The target is a tetracycline repressor-like C-terminal domain from a protein of Alphaproteobacteria. Its binding site is mostly helical, with nonpolar side chains interspersed among polar and charged ones.

Target sequence: MIAFALEELASGSDARRRGLVRHICLRWPEAPALSVVFAMTSAAAMLEDNLKRDADRTEAAPLAYRLAAILAADIFAVESMGQRPATAQDLLHFWRRVDSYFLDI

Starting design, a 66-residue minibinder: SVPRRPFRKFVALFREEMRERLGRFYGDDPSEELLELYERAFRRFVRLFRREWRRFFGGDDDDDFD

Modelled complex:
Amino acid sequence: MIAFALEELASGSDARRRGLVRHICLRWPEAPALSVVFAMTSAAAMLEDNLKRDADRTEAAPLAYRLAAILAADIFAVESMGQRPATAQDLLHFWRRVDSYFLDI
Amino acid sequence: SVPRRPFRKFVALFREEMRERLGRFYGDDPSEELLELYERAFRRFVRLFRREWRRFFGGDDDDDFD
Repeated sequence: MIAFALEELASGSDARRRGLVRHICLRWPEAPALSVVFAMTSAAAMLEDNLKRDADRTEAAPLAYRLAAILAADIFAVESMGQRPATAQDLLHFWRRVDSYFLDI
Repeated sequence: SVPRRPFRKFVALFREEMRERLGRFYGDDPSEELLELYERAFRRFVRLFRREWRRFFGGDDDDDFD
């Protein structure tokens, strides 16, 4: 999961970076939703340490942190409605029915 | 080792996003009681998140707060 997030964030593609959350959840639908937040923040930290000289990619880490924060807020909403820890599949259902932000970006 | 700086950056942005959502969900002037309940729920979630963060990176079994 972390390696996938790092590859997408380092890709130089805005579409791959913005679509990262959706793509992780489609690939690992049974994963705990918080694991996605952890993978994104870890990949962001690795980018900060390894790409600080590359001005074209300095925006990838700030984006990843912001998307992780928005994702965590969606997890908070989902878990407030349910009786169990959210999975990536639960996030996909939430986005299709309640808030489509991660499907539209 | 458990990375602390990425966690702090995340928590700051998460708090800001949750404040923005509070304004959208409950209108422009939520009651003080609602704000306090929301802040407690937020702090509780951040404590759970911090615990799971430490476990994800292979940290020791920690029950610490803050």

The binder meets the site with two helices. The first reaches target residues such as Y65, A69 and A73, and the second reaches L34, F38 and F76. Every structure and outcome here is computed, so treat each effect as an unverified prediction. Each trial mutates the parent sequence, meaning the best design so far.

In the model, do F14Y and F49H tighten or loosen the complex?

Result: They loosen it. In the parent, F14 on the first helix rests against target A72 and A73, while F49 on the second meets target L34, V37 and F38. The variant has no reliable placement. Both mutations put polar atoms against nonpolar surface, a plausible cost, though either could be responsible.

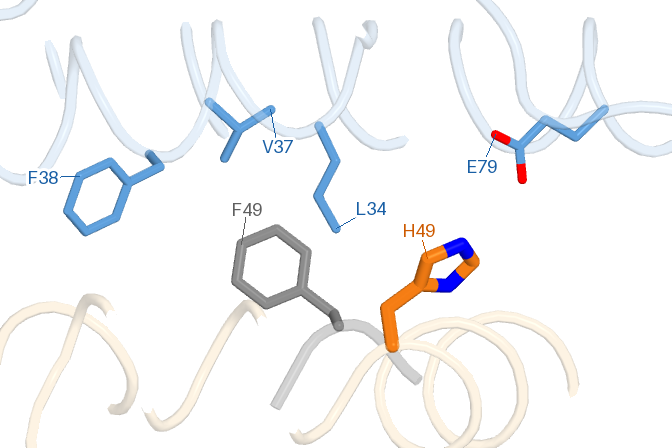
F49H beside target L34, V37, F38 and E79, with the old side chain gray, the new one orange and target residues blue. In every panel, a dashed line is a polar contact in that particular model; only those that persist from model to model count as bonds in the text.

Were the binder to carry P6A and L35E, how would it fare against the parent sequence?

Result: Likely worse. P6, early in the first helix, touches target A45 and Y65, whereas L35 on the second has no steady target contact. The model cannot settle on a complex, so the effects of removing the proline ring and adding a charge cannot be separated.

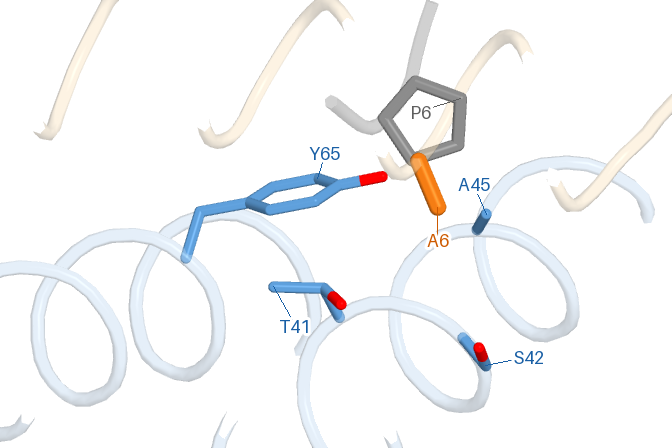
P6A with target T41, S42, A45 and Y65.

Suppose someone swaps in F14I and E52P. Is that an upgrade for binding?

Result: No, a predicted downgrade. Binder F14 covers target A72 and A73, and binder E52 lies against target F38; the variant's placement is uncertain. Isoleucine lacks the broad ring, and proline may disrupt the second helix because it cannot donate a backbone hydrogen bond.

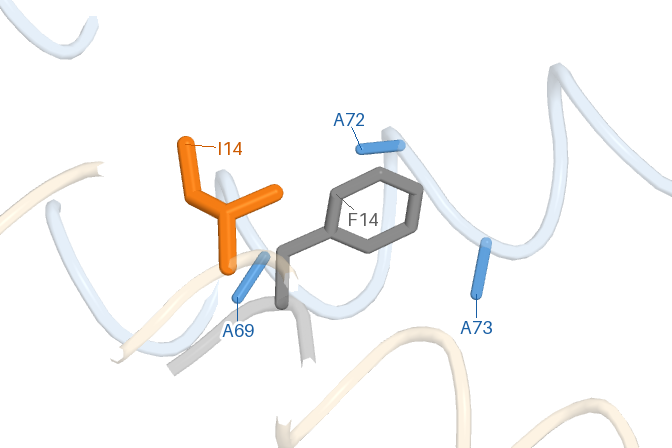
F14I with target A69, A72 and A73.

Would the K9R variant be a stronger or a weaker candidate?

Result: Weaker, the model suggests. K9 on the first helix forms a salt bridge with target E48 and leans on target Y65. Arginine keeps the positive charge, yet no dependable complex emerges, and the contacts do not explain why.

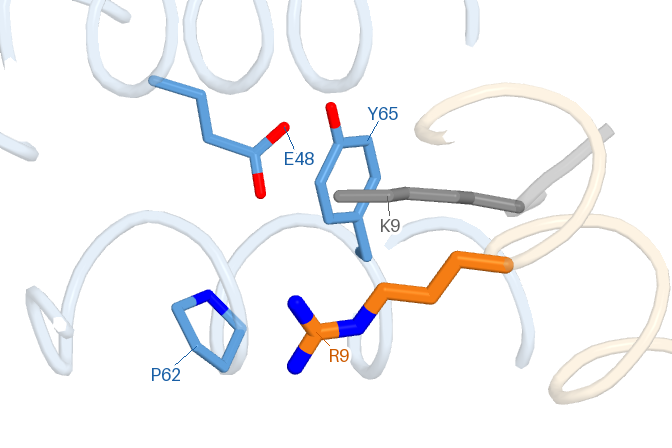
K9R with target E48, P62 and Y65.

Do F10M and L13T tighten or loosen the modelled complex?

Result: They loosen it. On the first helix, F10 nestles among target V37, T41, A68, A69 and A72, and L13 touches target Y65. The variant finds no convincing fit. Flexible methionine may fill that space less well than a ring, and threonine is shorter, more polar and less suited to helices than leucine.

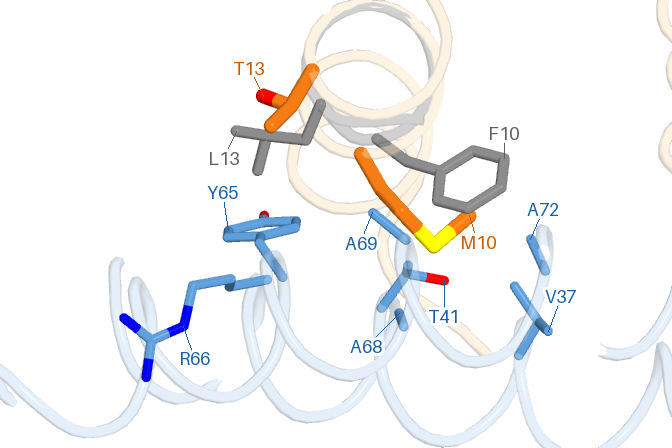
F10M and L13T laid onto the parent's pose, with target V37, T41, Y65, A68, A69 and A72.

How would a binder carrying V2A compare with the parent sequence?

Result: Likely worse. V2, at the start of the first helix, has no steady target contact in this parent. Trimming it still leaves the model unsure of the complex, an outcome the contacts cannot account for.

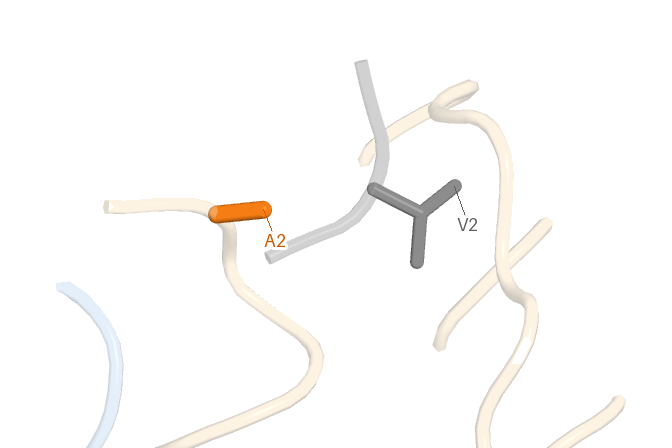
V2A laid onto the parent's pose, with no target residue close enough to draw.

Would swapping in E52V and W53I be an upgrade?

Result: No, a downgrade in the model. Both parent residues meet target F38 from the second helix, and W53 also reaches target T41. No trustworthy placement remains. The smaller replacements may cover this surface poorly, and both branch near the backbone, which helices disfavor.

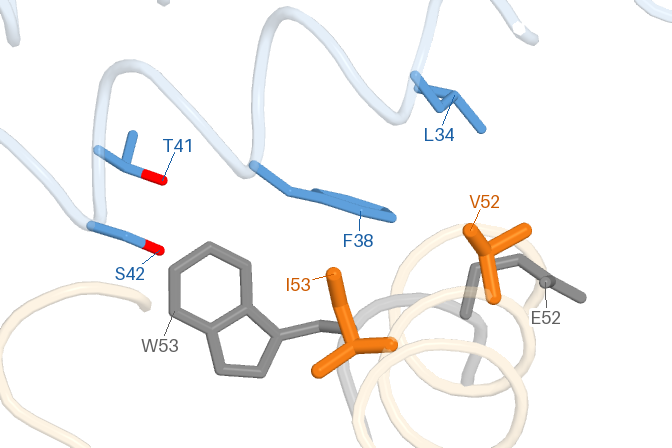
W53I and E52V laid onto the parent's pose, with target L34, F38, T41 and S42.

Is a variant with F45I and L48Q a stronger or a weaker candidate?

Result: Much stronger, by prediction. On the second helix, F45 touches target L34, I75 and F76, while its replacement I45 keeps F76. Q48 reaches target L34, where L48 has no steady contact.

Elsewhere, binder F14 gains target A69, binder Y38 gains target F76, and binder R44 forms a salt bridge with target E79, although the bridge from binder R5 to target D49 goes. A smaller residue at 45 may let the helices settle differently, but neither mutation is tested alone. Both enter the parent sequence.

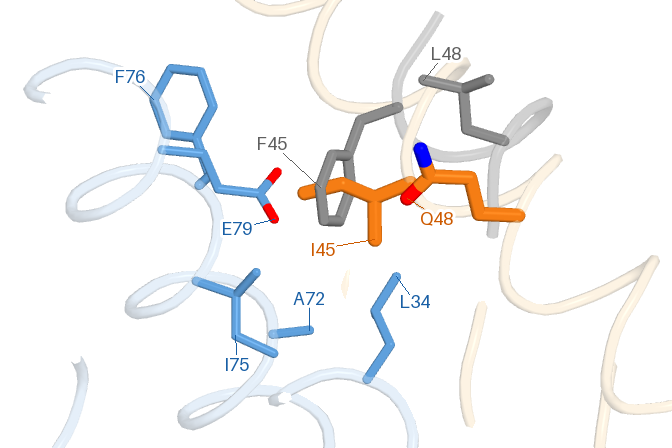
F45I and L48Q with target L34, A72, I75, F76 and E79.

In the model, does L37F tighten or loosen the complex?

Result: It tightens it. L37 on the second helix makes no steady target contact, but phenylalanine reaches target F76. The larger ring probably helps bury that aromatic side chain. L37F is carried forward.

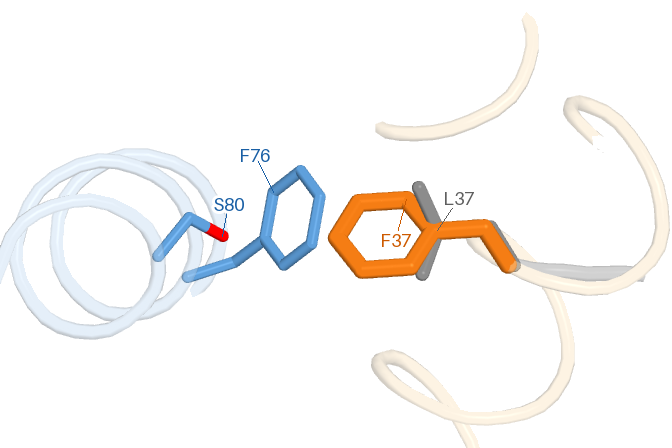
L37F with target F76 and S80.

Were the binder to carry K9R and E52R, how would it fare?

Result: Likely better than the parent sequence. R9 keeps lysine's contacts with target E48 and Y65. Whereas binder E52 only grazes target F38, R52 lies against it and target S35, hydrogen bonding to the serine. Binder F10 also picks up target T41, and binder F57 target S42.

The new contacts suggest that R52 helps, but K9R's loss on the starting design cannot establish its effect here. Both mutations stay.

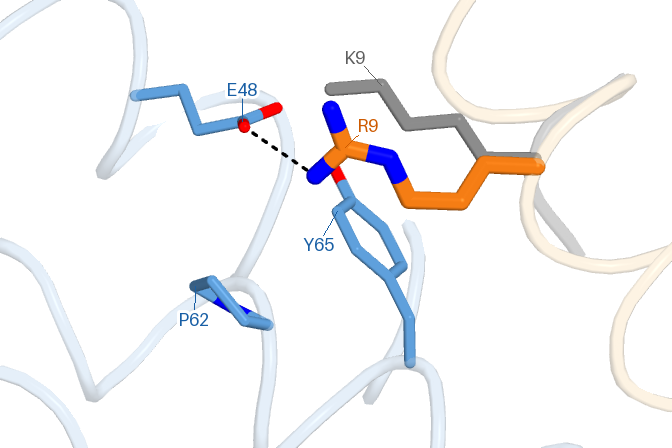
K9R with target E48, P62 and Y65.

Suppose someone introduces E17L and F49Y. Is that an upgrade?

Result: No, a large predicted downgrade. E17 on the first helix touches target I70, and binder F49 sits against target V37, F38 and T41. The variant cannot be placed reliably. As with histidine earlier, a polar group at 49 may suit this largely nonpolar patch poorly, though losing the glutamate could also matter.

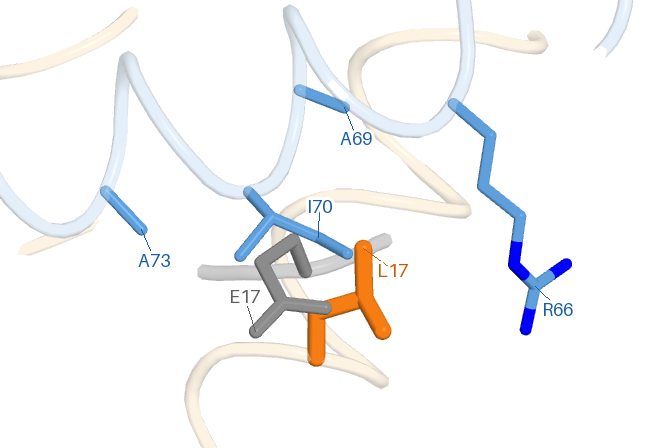
E17L with target R66, A69, I70 and A73.

Would R9D with W53H make a stronger or a weaker candidate?

Result: Far weaker, the model suggests. Binder R9 pairs with target E48 and touches Y65, while binder W53 spans target F38, T41, S42 and A45. The variant has no well-defined fit. Aspartate would face a like charge, and histidine offers much less nonpolar surface than tryptophan.

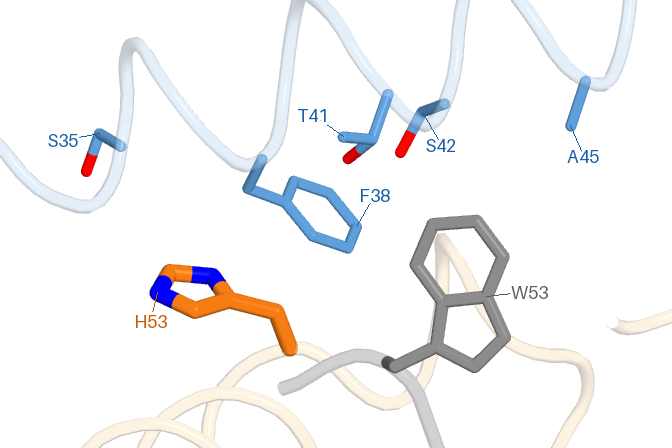
W53H laid onto the parent's pose, with target S35, F38, T41, S42 and A45.

Does R52L tighten or loosen the modelled complex?

Result: Neither; it is about unchanged. Leucine gives up the hydrogen bond to target S35, keeps target F38 and adds target L34. Binder F49 also gains target L34, and binder F57 shifts from target S42 to F38. Nonpolar contact seems to compensate for the lost bond. The parent keeps R52.

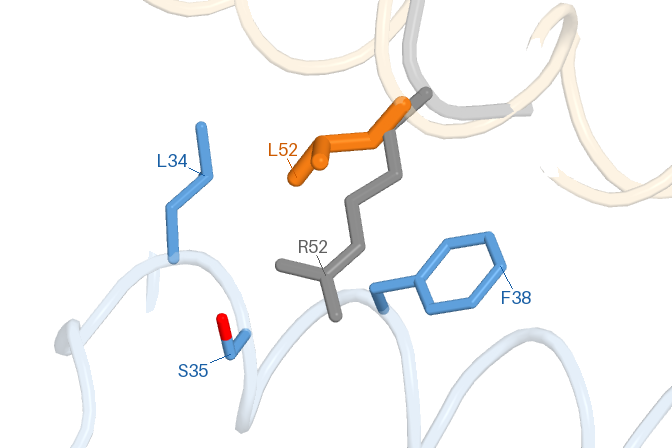
R52L with target L34, S35 and F38.

How would P6A alone fare against the current parent sequence?

Result: Likely better. Alanine keeps proline's contact with target Y65 and releases target A45. Binder V2 now meets target A45 and D49, although binder R5 comes near the like-charged target K52. Small, helix-friendly alanine may let this end of the helix settle closer. The earlier loss with P6A could therefore reflect L35E or the different parent. P6A is kept.

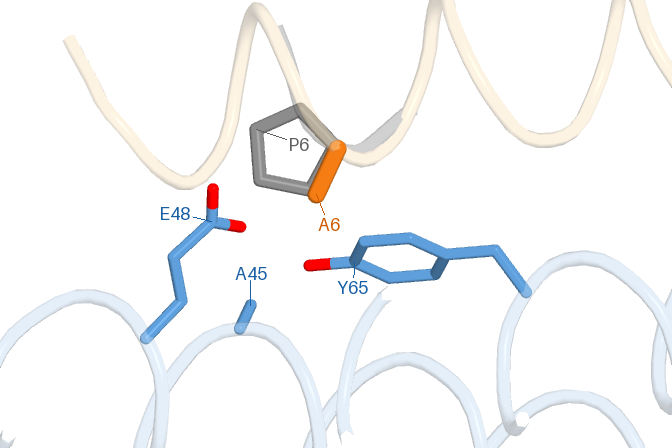
P6A with target A45, E48 and Y65.

Would swapping in A6T and Q48R be an upgrade?

Result: No, a steep downgrade in the model. Binder A6 touches target Y65 and binder Q48 touches target L34, but the variant's position is unresolved. Branched threonine may crowd the first contact, or arginine's charge may be unwelcome beside the leucine.

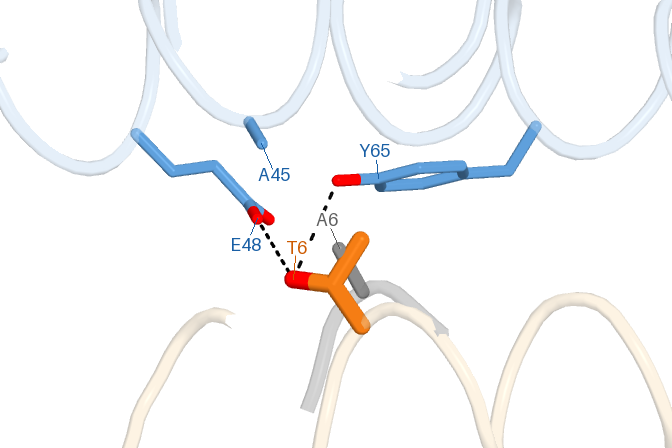
A6T with target A45, E48 and Y65.

Is a variant with A6L and R52F a stronger or a weaker candidate?

Result: Much weaker, by prediction. It replaces the alanine beside target Y65 and the arginine against target S35 and F38, and yields no credible complex. Position 6 may have little room. Since 52 tolerates leucine, losing its hydrogen bond is an unlikely sole cause, though a rigid ring may fit badly.

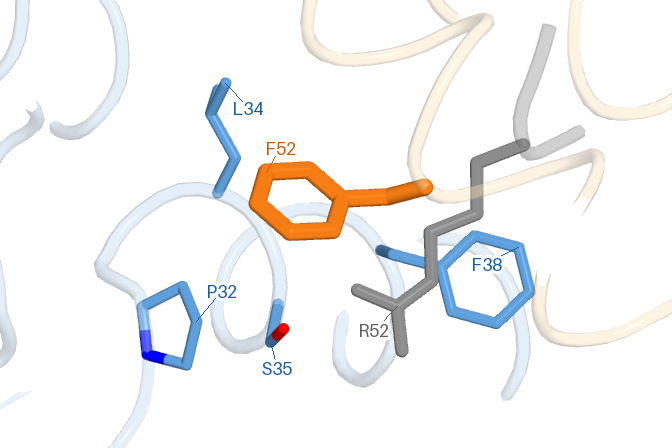
R52F with target P32, L34, S35 and F38.

In the model, does Q48I tighten or loosen the complex?

Result: It loosens it. Both side chains touch target L34, so the contacts offer no explanation. Position 48 may be exposed enough to favor a neutral polar residue, and a greasier side chain brings no automatic gain.

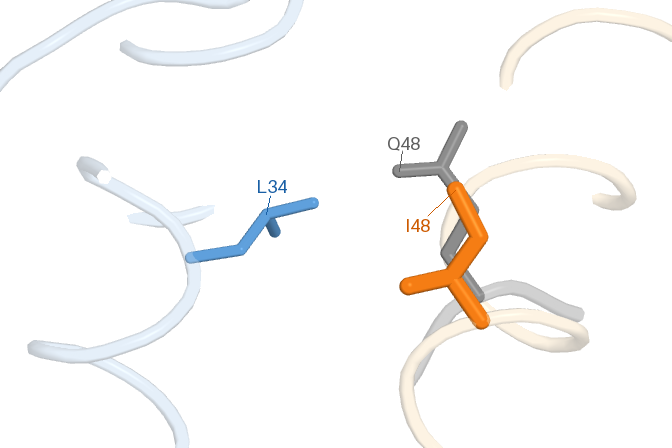
Q48I with target L34.

Were the binder to carry D28P and A41G, how would it fare?

Result: Likely better than the parent sequence. Loop position 28 has no steady target contact before or after. On the second helix, A41 rests against target F76, which G41 only brushes. Binder F37 gains target S80, and binder R44 meets target R84 despite their like charges, while binder R5 is no longer close to target K52.

Proline may stiffen the loop, and glycine may allow a closer approach, but their shares are unknown. Both are carried forward.

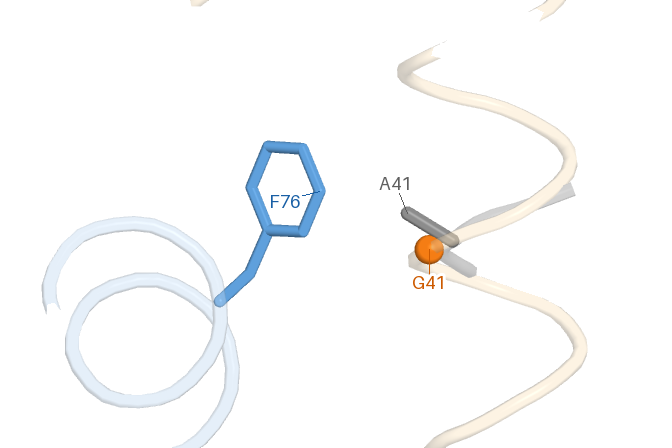
A41G with target F76.

Suppose someone swaps in F37W and F49W. Is that an upgrade?

Result: No, a large predicted downgrade. Binder W37 keeps target F76 and S80. Binder W49 keeps target V37, F38 and T41 and adds a hydrogen bond to T41, but loses L34. Binder W53 loses target T41, and binder R44 parts from target R84.

Salt bridges from binder R5 and R9 to target D49 and E48, respectively, and a contact from binder R52 to target L34 appear without rescuing the design. The larger rings may displace their neighbors.

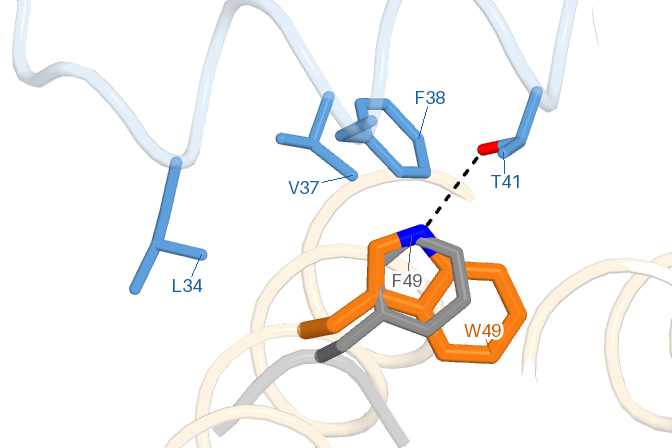
F49W with target L34, V37, F38 and T41.

The best design overall carries P6A, K9R, D28P, L37F, A41G, F45I, L48Q and E52R. It is predicted to be far better than the start, and the model is confident of its interface.

Final sequence: SVPRRAFRRFVALFREEMRERLGRFYGPDPSEELLEFYERGFRRIVRQFRRRWRRFFGGDDDDDFD

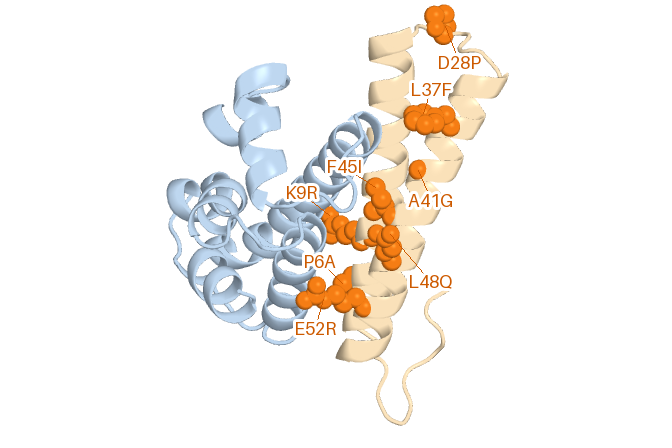
The final complex, with the target pale blue, the binder pale orange and side chains that differ from the start as orange spheres.

For this target, the predictions favor broad nonpolar coverage with carefully sized side chains. On the binder's first helix, F10 and F14 cover the alanine-rich surface around target A69 and A72, while a small A6, together with R9 and L13, meets target Y65. On the second, F49, W53 and F56 gather around target F38. Binder M18, F37, Y38 and I45 surround target F76, with little bulk at binder position 41.

Polar groups complete the modelled interface: binder R21 pairs with target D74, and binder R44 with target E79. Binder position 52 accepts arginine or leucine, and 48 does better with glutamine than isoleucine.

The predictions discourage polar rings at binder position 49, tryptophans at 37 and 49 together, shrinking W53, replacing F10 or F14, threonine or leucine at 6, proline at 52, and an acid facing target E48. These warnings come from paired mutations, so each is tentative, and a mutation that loses on one parent can still belong to a better design on another.